Recognition of a DUF1488 family protein by a nanobody

The target is a small DUF1488 family protein from Paraburkholderia domus. Its binding site combines a loop rich in small residues with neighboring strands, where nonpolar patches lie beside charged side chains. All structures here are computed, so every effect on binding is a prediction and not a measurement.

Target sequence: MDVVDFAAGVSSDGSAIAFRLSGRIGDAECAITREALEVHFWLPVGADASRMLRTFADGRNRIVAVAERKMRARPGQPVRLNSHDFGAKR

Starting nanobody: QVQLVESGGGLVQSGDSLRLSCTASGRTSDIVFMGWYRQAPGKRRELVADITTDGNTFYADSVKGRFTISRDNTKDTVYLQMNSLKPEDTAVYYCNAWDVDELRSYWGKGTQVTVSS

Structure prediction before any mutation:
């Protein structure tokens, strides 16, 4: 696995975390929704940006794995990860 | 609608420093990342450095310890301080901003950096 060191930031309205994957398979602009973090990564409802970033960091390997799969399916497109990407909902 | 204007590129010698700047204008309130990519002739564009509105940074391994990214949120401006420049740093440097809410990326027109040996 190519582990990529990257920055992550919380969107201005707190609804998502943005991050970029950069590695041997290419670059991708990614976001994961607050809801996905709440449902699948134990983010407390109402958590601030610092806790969102900590929750993201704790789940990093799983989040990156899902993002890489979506990136391979649609090369060159931004990757949005919502709760459906981590469990059956639809 | 975000427009990005770069400046500060030029021709320098190995070991010199340059400072690039990039100013964003338009609807900048939703931009989470600003950063720098570079593209040398015949190569893919590569991420050099990123910074978030909260000050979290990323650097490509090839520039760590030599380049420093900083951001002035009051001017919507990001800077790339490039020290100890090498000929392999020669490229067009592009400013990039990313609006995560719309998943939209904005690019500047680029500024040339040329480092002679």
């Amino acid at each position: 696995m190519d582990v990529v060191d990257f920055a992550a930031g919380v969107s201005s309205d707190g609804s998502a975390i943005a991050f970029r994957l950069s590695g041997r398979i290419g670059d991708a602009e990614c976001a994961i929704t607050r809801e996905a973090l709440e449902v699948h990564f134990w983010l407390p409802v109402g958590a601030d940006a610092s806790r969102m970033l900590r929750t993201f960091a704790d789940g990093r390997n799983r989040i990156v794995a899902v993002a890489e799969r979506k990136m391979r399916a649609r090369p060159g497109q931004p990757v949005r990860l919502n709760s459906h990407d981590f469990g059956a909902k639809r | 609608q975000v427009q990005l204007v770069e400046s500060g590129g030029g021709l320098v010698q190995s070991g010199d420093s340059l400072r690039l700047s990039c100013t964003a204008s338009g609807r900048t309130s939703d931009i989470v990342f600003m950063g720098w990519y570079r593209q040398a002739p015949g190569k893919r564009r590569e991420l050099v450095a990123d910074i978030t509105t909260d000050g979290n940074t990323f650097y490509a391994d090839s520039v760590k310890g030599r380049f420093t990214i900083s951001r002035d949120n009051t001017k919507d401006t990001v800077y790339l301080q490039m020290n100890s420049l090498k000929p392999e740093d020669t490229a067009v440097y592009y400013c990039n901003a990313w609006d995560v809410d719309e998943l939209r990326s904005y690019w500047g027109k680029g500024t040339q950096v040329t480092v002679s040996s």

Numbering runs sequentially along each chain, without an antibody scheme. The nanobody's CDR1 and CDR2 meet the target loop from D5 to S12. CDR3 lies across the strands bearing target A18, R20, E29 and R80, while nanobody Y37, D50 and N96 make polar contacts with R20. All mutations are in the nanobody.

The first design carries W98F in CDR3, where tryptophan covers target A18, F19, R20, E29 and C30. It is predicted to bind much better and becomes the best design so far. Phenylalanine keeps A18 and E29, while nanobody V32 gains target A18 and L103 gains target V79. The smaller ring may let its neighbors settle closer.

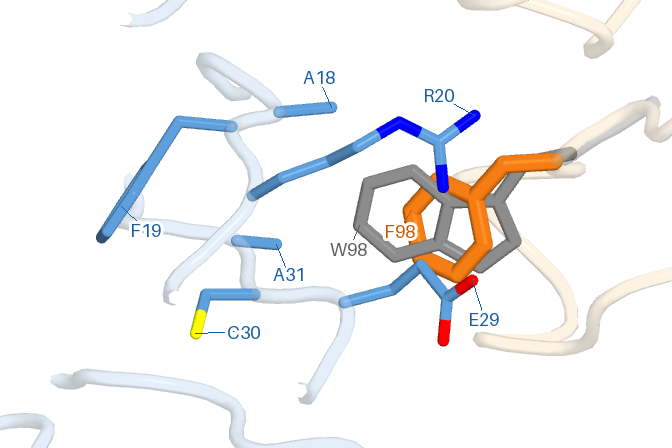
W98F with target A18, F19, R20, E29, C30 and A31; the old side chain is gray, the new one orange and the target blue. These views use one predicted model apiece and draw its polar contacts as dashes; the text goes by what most predictions agree on, which may be fewer bonds.

S105Y replaces a CDR3 serine that hydrogen-bonds to target E29. Predicted binding is greatly reduced, and the complex has no reliable arrangement. Tyrosine also offers a hydroxyl, but its ring probably holds it too far out to stand in for serine.

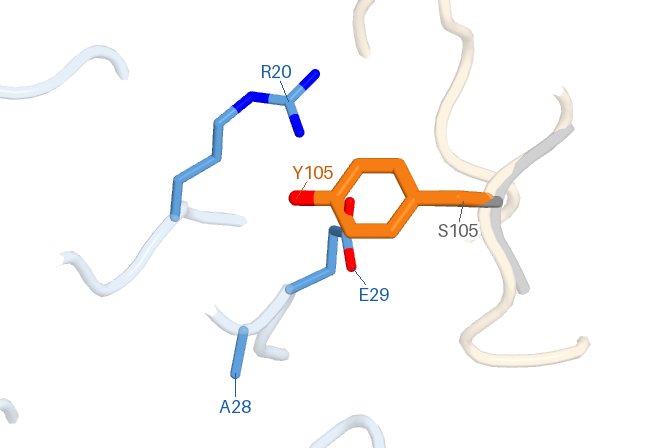
S105Y, overlaid on the earlier pose, with target R20, A28 and E29.

F98R and L103Y together alter CDR3 residues that touch target A18 and E29, and P78, V79 and R80, respectively. The pair is predicted to be very damaging, and the binding mode becomes uncertain. A positive charge near target R20 could be unfavorable, but the two effects cannot be separated.

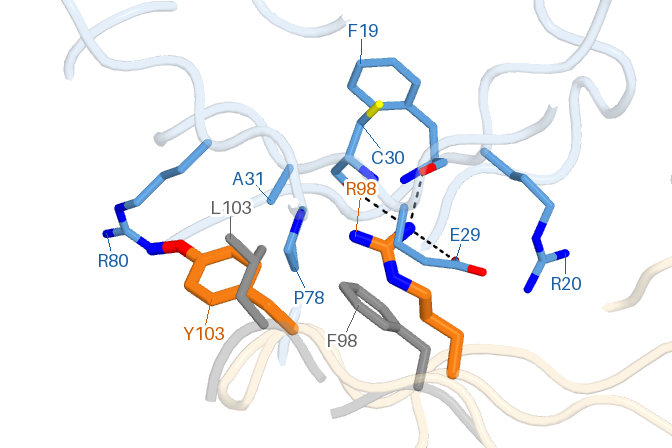
F98R and L103Y with target F19, R20, E29, C30, A31, P78 and R80.

F98N alone substitutes a small amide for the ring against target A18 and E29. The modelled interaction gets much weaker, with no dependable placement of the nanobody. Asparagine presumably covers too little of this surface.

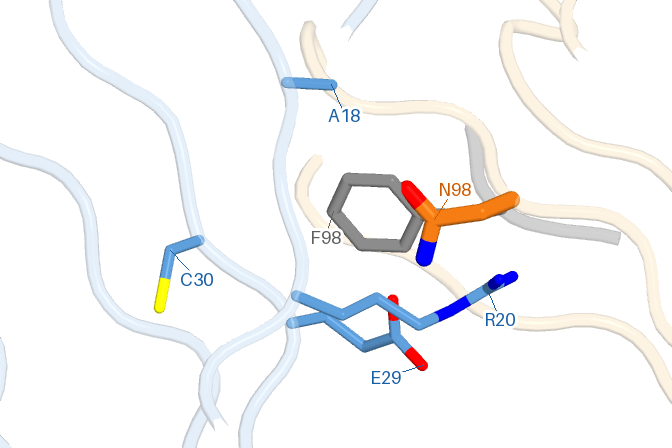
F98N with target A18, R20, E29 and C30.

The next design combines D54S, N56F and F98I. In CDR2, D54 and N56 hydrogen-bond to the backbone of target V10 and A8, while F98 rests on A18 and E29. It is predicted to bind far worse, and its position on the target is unresolved. Losing the ring at 98 may contribute, although the CDR2 changes could too.

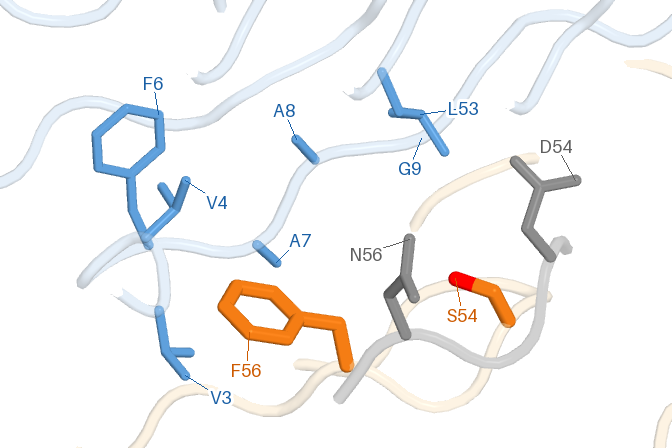
N56F and D54S with target V3, V4, F6, A7, A8, G9 and L53.

F58Y and F98M change the CDR2 ring against target D5 and F6 and the CDR3 ring against A18 and E29. Predicted binding is reduced. Tyrosine adds target A7 and methionine adds R20, but nanobody V32 loses S11 and A18. Flexible methionine may support its neighbors less well, though neither mutation is isolated.

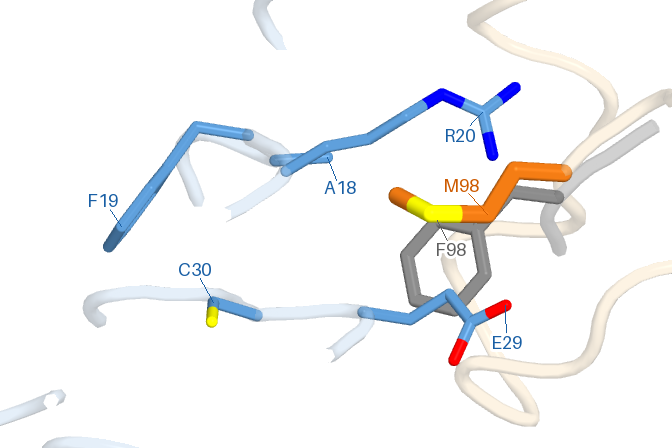
F98M with target A18, F19, R20, E29 and C30.

V32L lengthens a CDR1 side chain nestled among target G9, S11 and A18. The modelled interaction gets much weaker. Leucine touches G9 and V10 but leaves S11 and A18, and nanobody D101 comes near the like-charged target D13. The space seems to suit valine's compact shape.

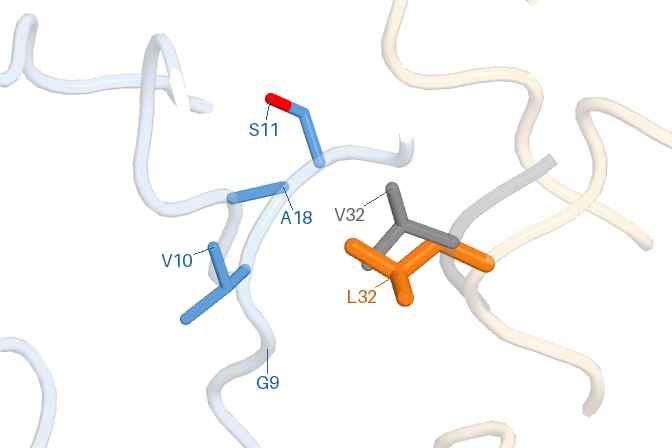
V32L with target G9, V10, S11 and A18.

D54G removes the CDR2 side chain at a position that hydrogen-bonds to the target V10 backbone. Predicted binding is essentially unchanged, and the mutation is not kept. Glycine makes no lasting contact, so the bond may be worth little, or added flexibility may offset its loss.

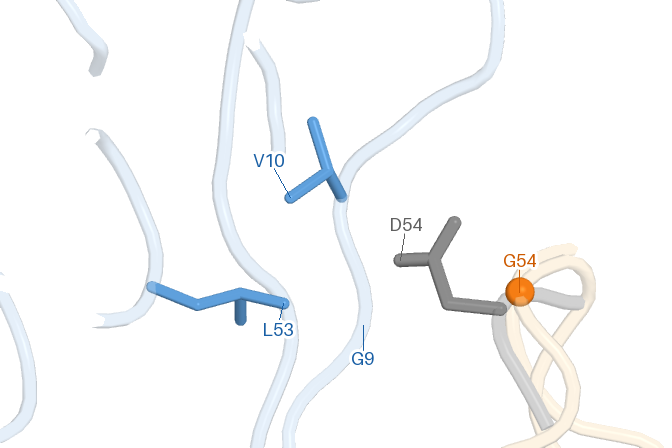
D54G with target G9, V10 and L53.

V32M and L103T replace the valine against target G9, S11 and A18 and the leucine against P78, V79 and R80. This design is predicted to bind worse. Methionine keeps valine's partners and adds V10. Threonine loses V79 and hydrogen-bonds to R80, while nanobody D101 loses its backbone bond to R80. Either crowding at 32 or reduced nonpolar cover at 103 could be responsible.

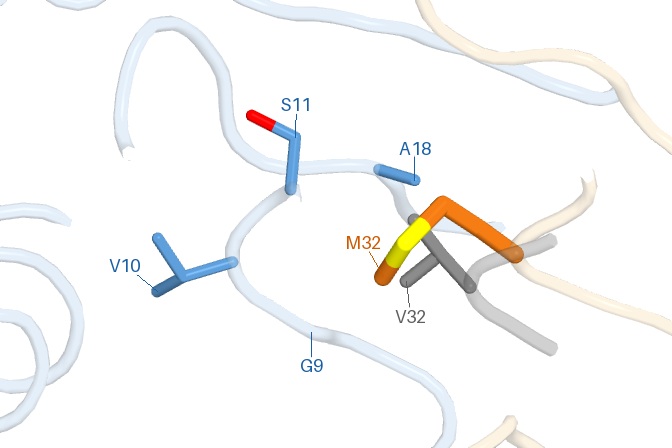
V32M with target G9, V10, S11 and A18.

F98Y adds a hydroxyl to the ring touching target A18 and E29. It is predicted to be damaging. Tyrosine keeps both contacts and hydrogen-bonds to the target C30 backbone, but nanobody V32 loses S11 and L103 loses V79. The new bond apparently fails to repay the cost of shedding water and disturbing neighbors.

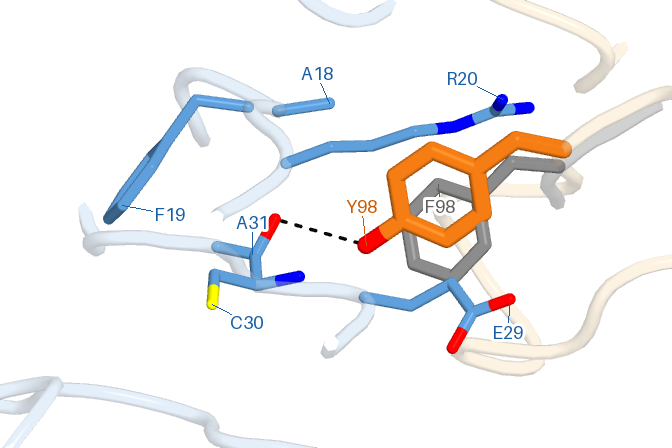
F98Y with target A18, F19, R20, E29, C30 and A31.

N56T and L103I alter the asparagine bonded to the target A8 backbone and the leucine on P78, V79 and R80. The pair is predicted to be tolerated, without a clear gain, and is not carried forward. Threonine only grazes target F6, while isoleucine trades V79 for E29, C30 and A31. The changes may each be neutral or may cancel.

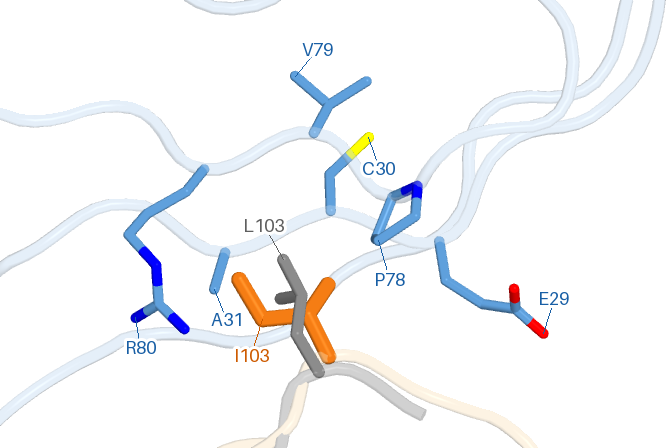
L103I with target E29, C30, A31, P78, V79 and R80.

F33H changes a CDR1 ring that now lies on target A18, F19 and R20. Predicted binding is improved, making this the best design so far. Histidine touches A7 and A18 and hydrogen-bonds to the A18 backbone, while nanobody F98 gains target R20. The bond may help, as may simply having less bulk here.

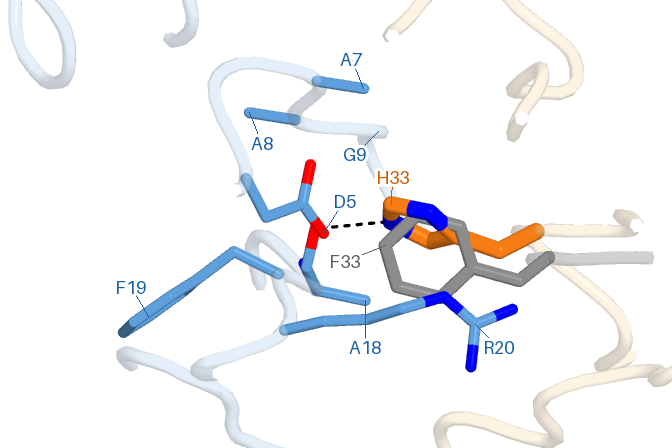
F33H with target D5, A7, A8, G9, A18, F19 and R20.

H33I and L103M replace that histidine, on target A7 and A18, and the leucine on C30, P78, V79 and R80. The modelled interaction gets stronger, and both are carried forward. Isoleucine contacts A18 and F19, and methionine adds A31. Credit cannot be divided, but the backbone hydrogen bond is evidently dispensable. Histidine and isoleucine are both smaller than phenylalanine, which suggests that fit matters at 33.

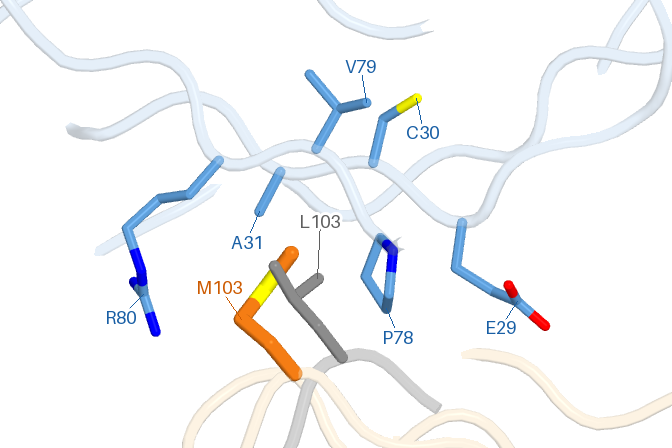
L103M with target E29, C30, A31, P78, V79 and R80.

T57F, F58V and M103L come next. In CDR2, T57 only brushes target A7 and F58 lies on D5 and F6, while M103 spans C30, A31, P78, V79 and R80. The combination is predicted to be advantageous and becomes the best design so far. Contacts at 57 and 58 stay the same, and leucine drops V79. Nanobody F98 regains target R20, and S105 hydrogen-bonds to it. That adjustment may help, but no single mutation can be credited.

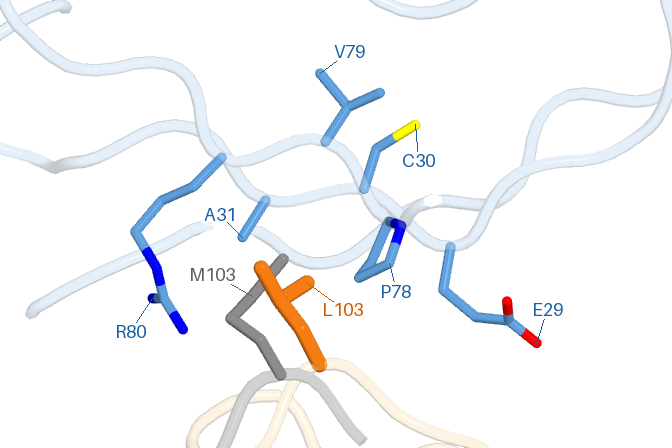
M103L with target E29, C30, A31, P78, V79 and R80.

S29Y, I33L and L103Y change a CDR1 serine whose backbone bonds to target S12, the isoleucine on A18, F19 and R20, and the leucine on C30, A31, P78 and R80. The design is predicted to bind worse. Y29 makes no persistent contact, and L33 keeps the same partners. Y103 hydrogen-bonds to the V79 and R80 backbone but leaves C30, while nanobody F98 loses R20 and C30. The larger ring may displace CDR3, although the other mutations could share the cost.

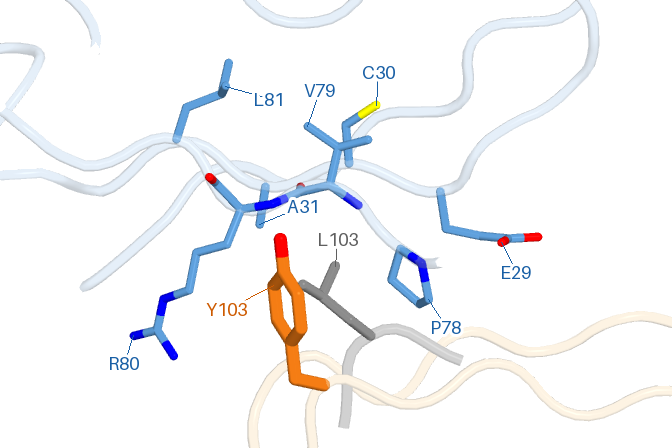
L103Y with target E29, C30, A31, P78, V79, R80 and L81.

S29R and F57P replace the serine bonded to target S12 and the phenylalanine that skims A7. Predicted binding is reduced. Arginine makes only a glancing contact with S12, proline has no stable partner, and nanobody T52 loses target A7 and A8. Proline may distort CDR2, or the lost S12 bond may matter.

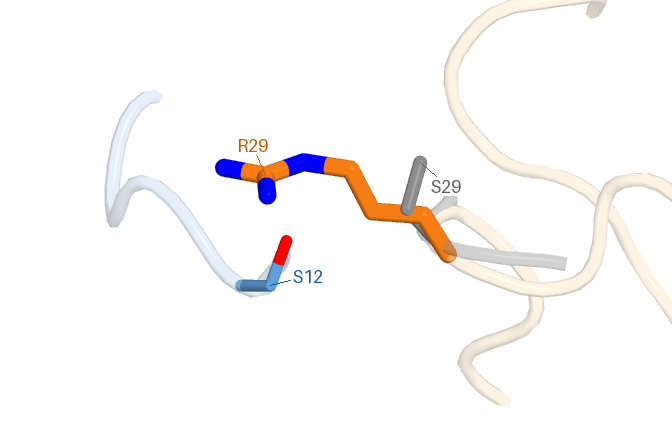
S29R with target S12.

The best design overall carries F33I, T57F, F58V and W98F, with leucine restored at 103. It is predicted to bind far better than the starting nanobody, and its interface is modelled with confidence.

Final nanobody: QVQLVESGGGLVQSGDSLRLSCTASGRTSDIVIMGWYRQAPGKRRELVADITTDGNFVYADSVKGRFTISRDNTKDTVYLQMNSLKPEDTAVYYCNAFDVDELRSYWGKGTQVTVSS

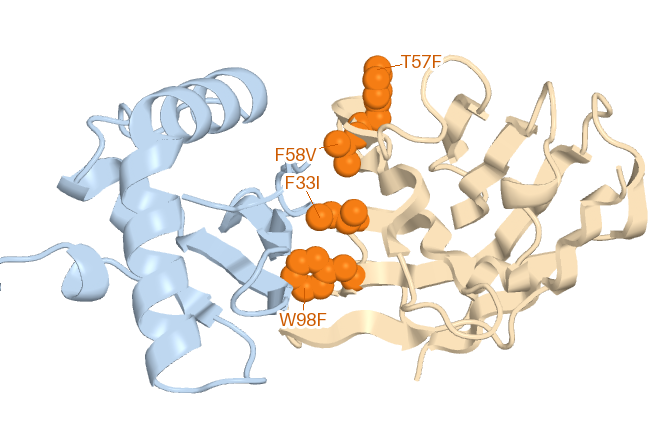
The final complex, with the target pale blue, the nanobody pale orange and side chains that differ from the start as orange spheres.

For this target, the predictions favor closely fitting nonpolar side chains around A18: phenylalanine at nanobody position 98, valine at 32 and a residue smaller than phenylalanine at 33, such as isoleucine or histidine. Position 103 suits leucine, methionine or isoleucine against target C30, A31, P78 and R80. Serine at 105 supplies a short polar link to target E29 and R20. Nanobody Y37, N96 and the salt-bridging D50 also engage R20, though they are never varied. Along the target loop, the favored design has S29 bonded to S12 and valine at 58 against D5 and F6, while 54 and 56 appear more permissive.

The predictions argue against tryptophan, tyrosine or asparagine at 98, leucine at 32 and tyrosine at 105. They also discourage adding a hydrogen bond at the expense of the surrounding nonpolar fit.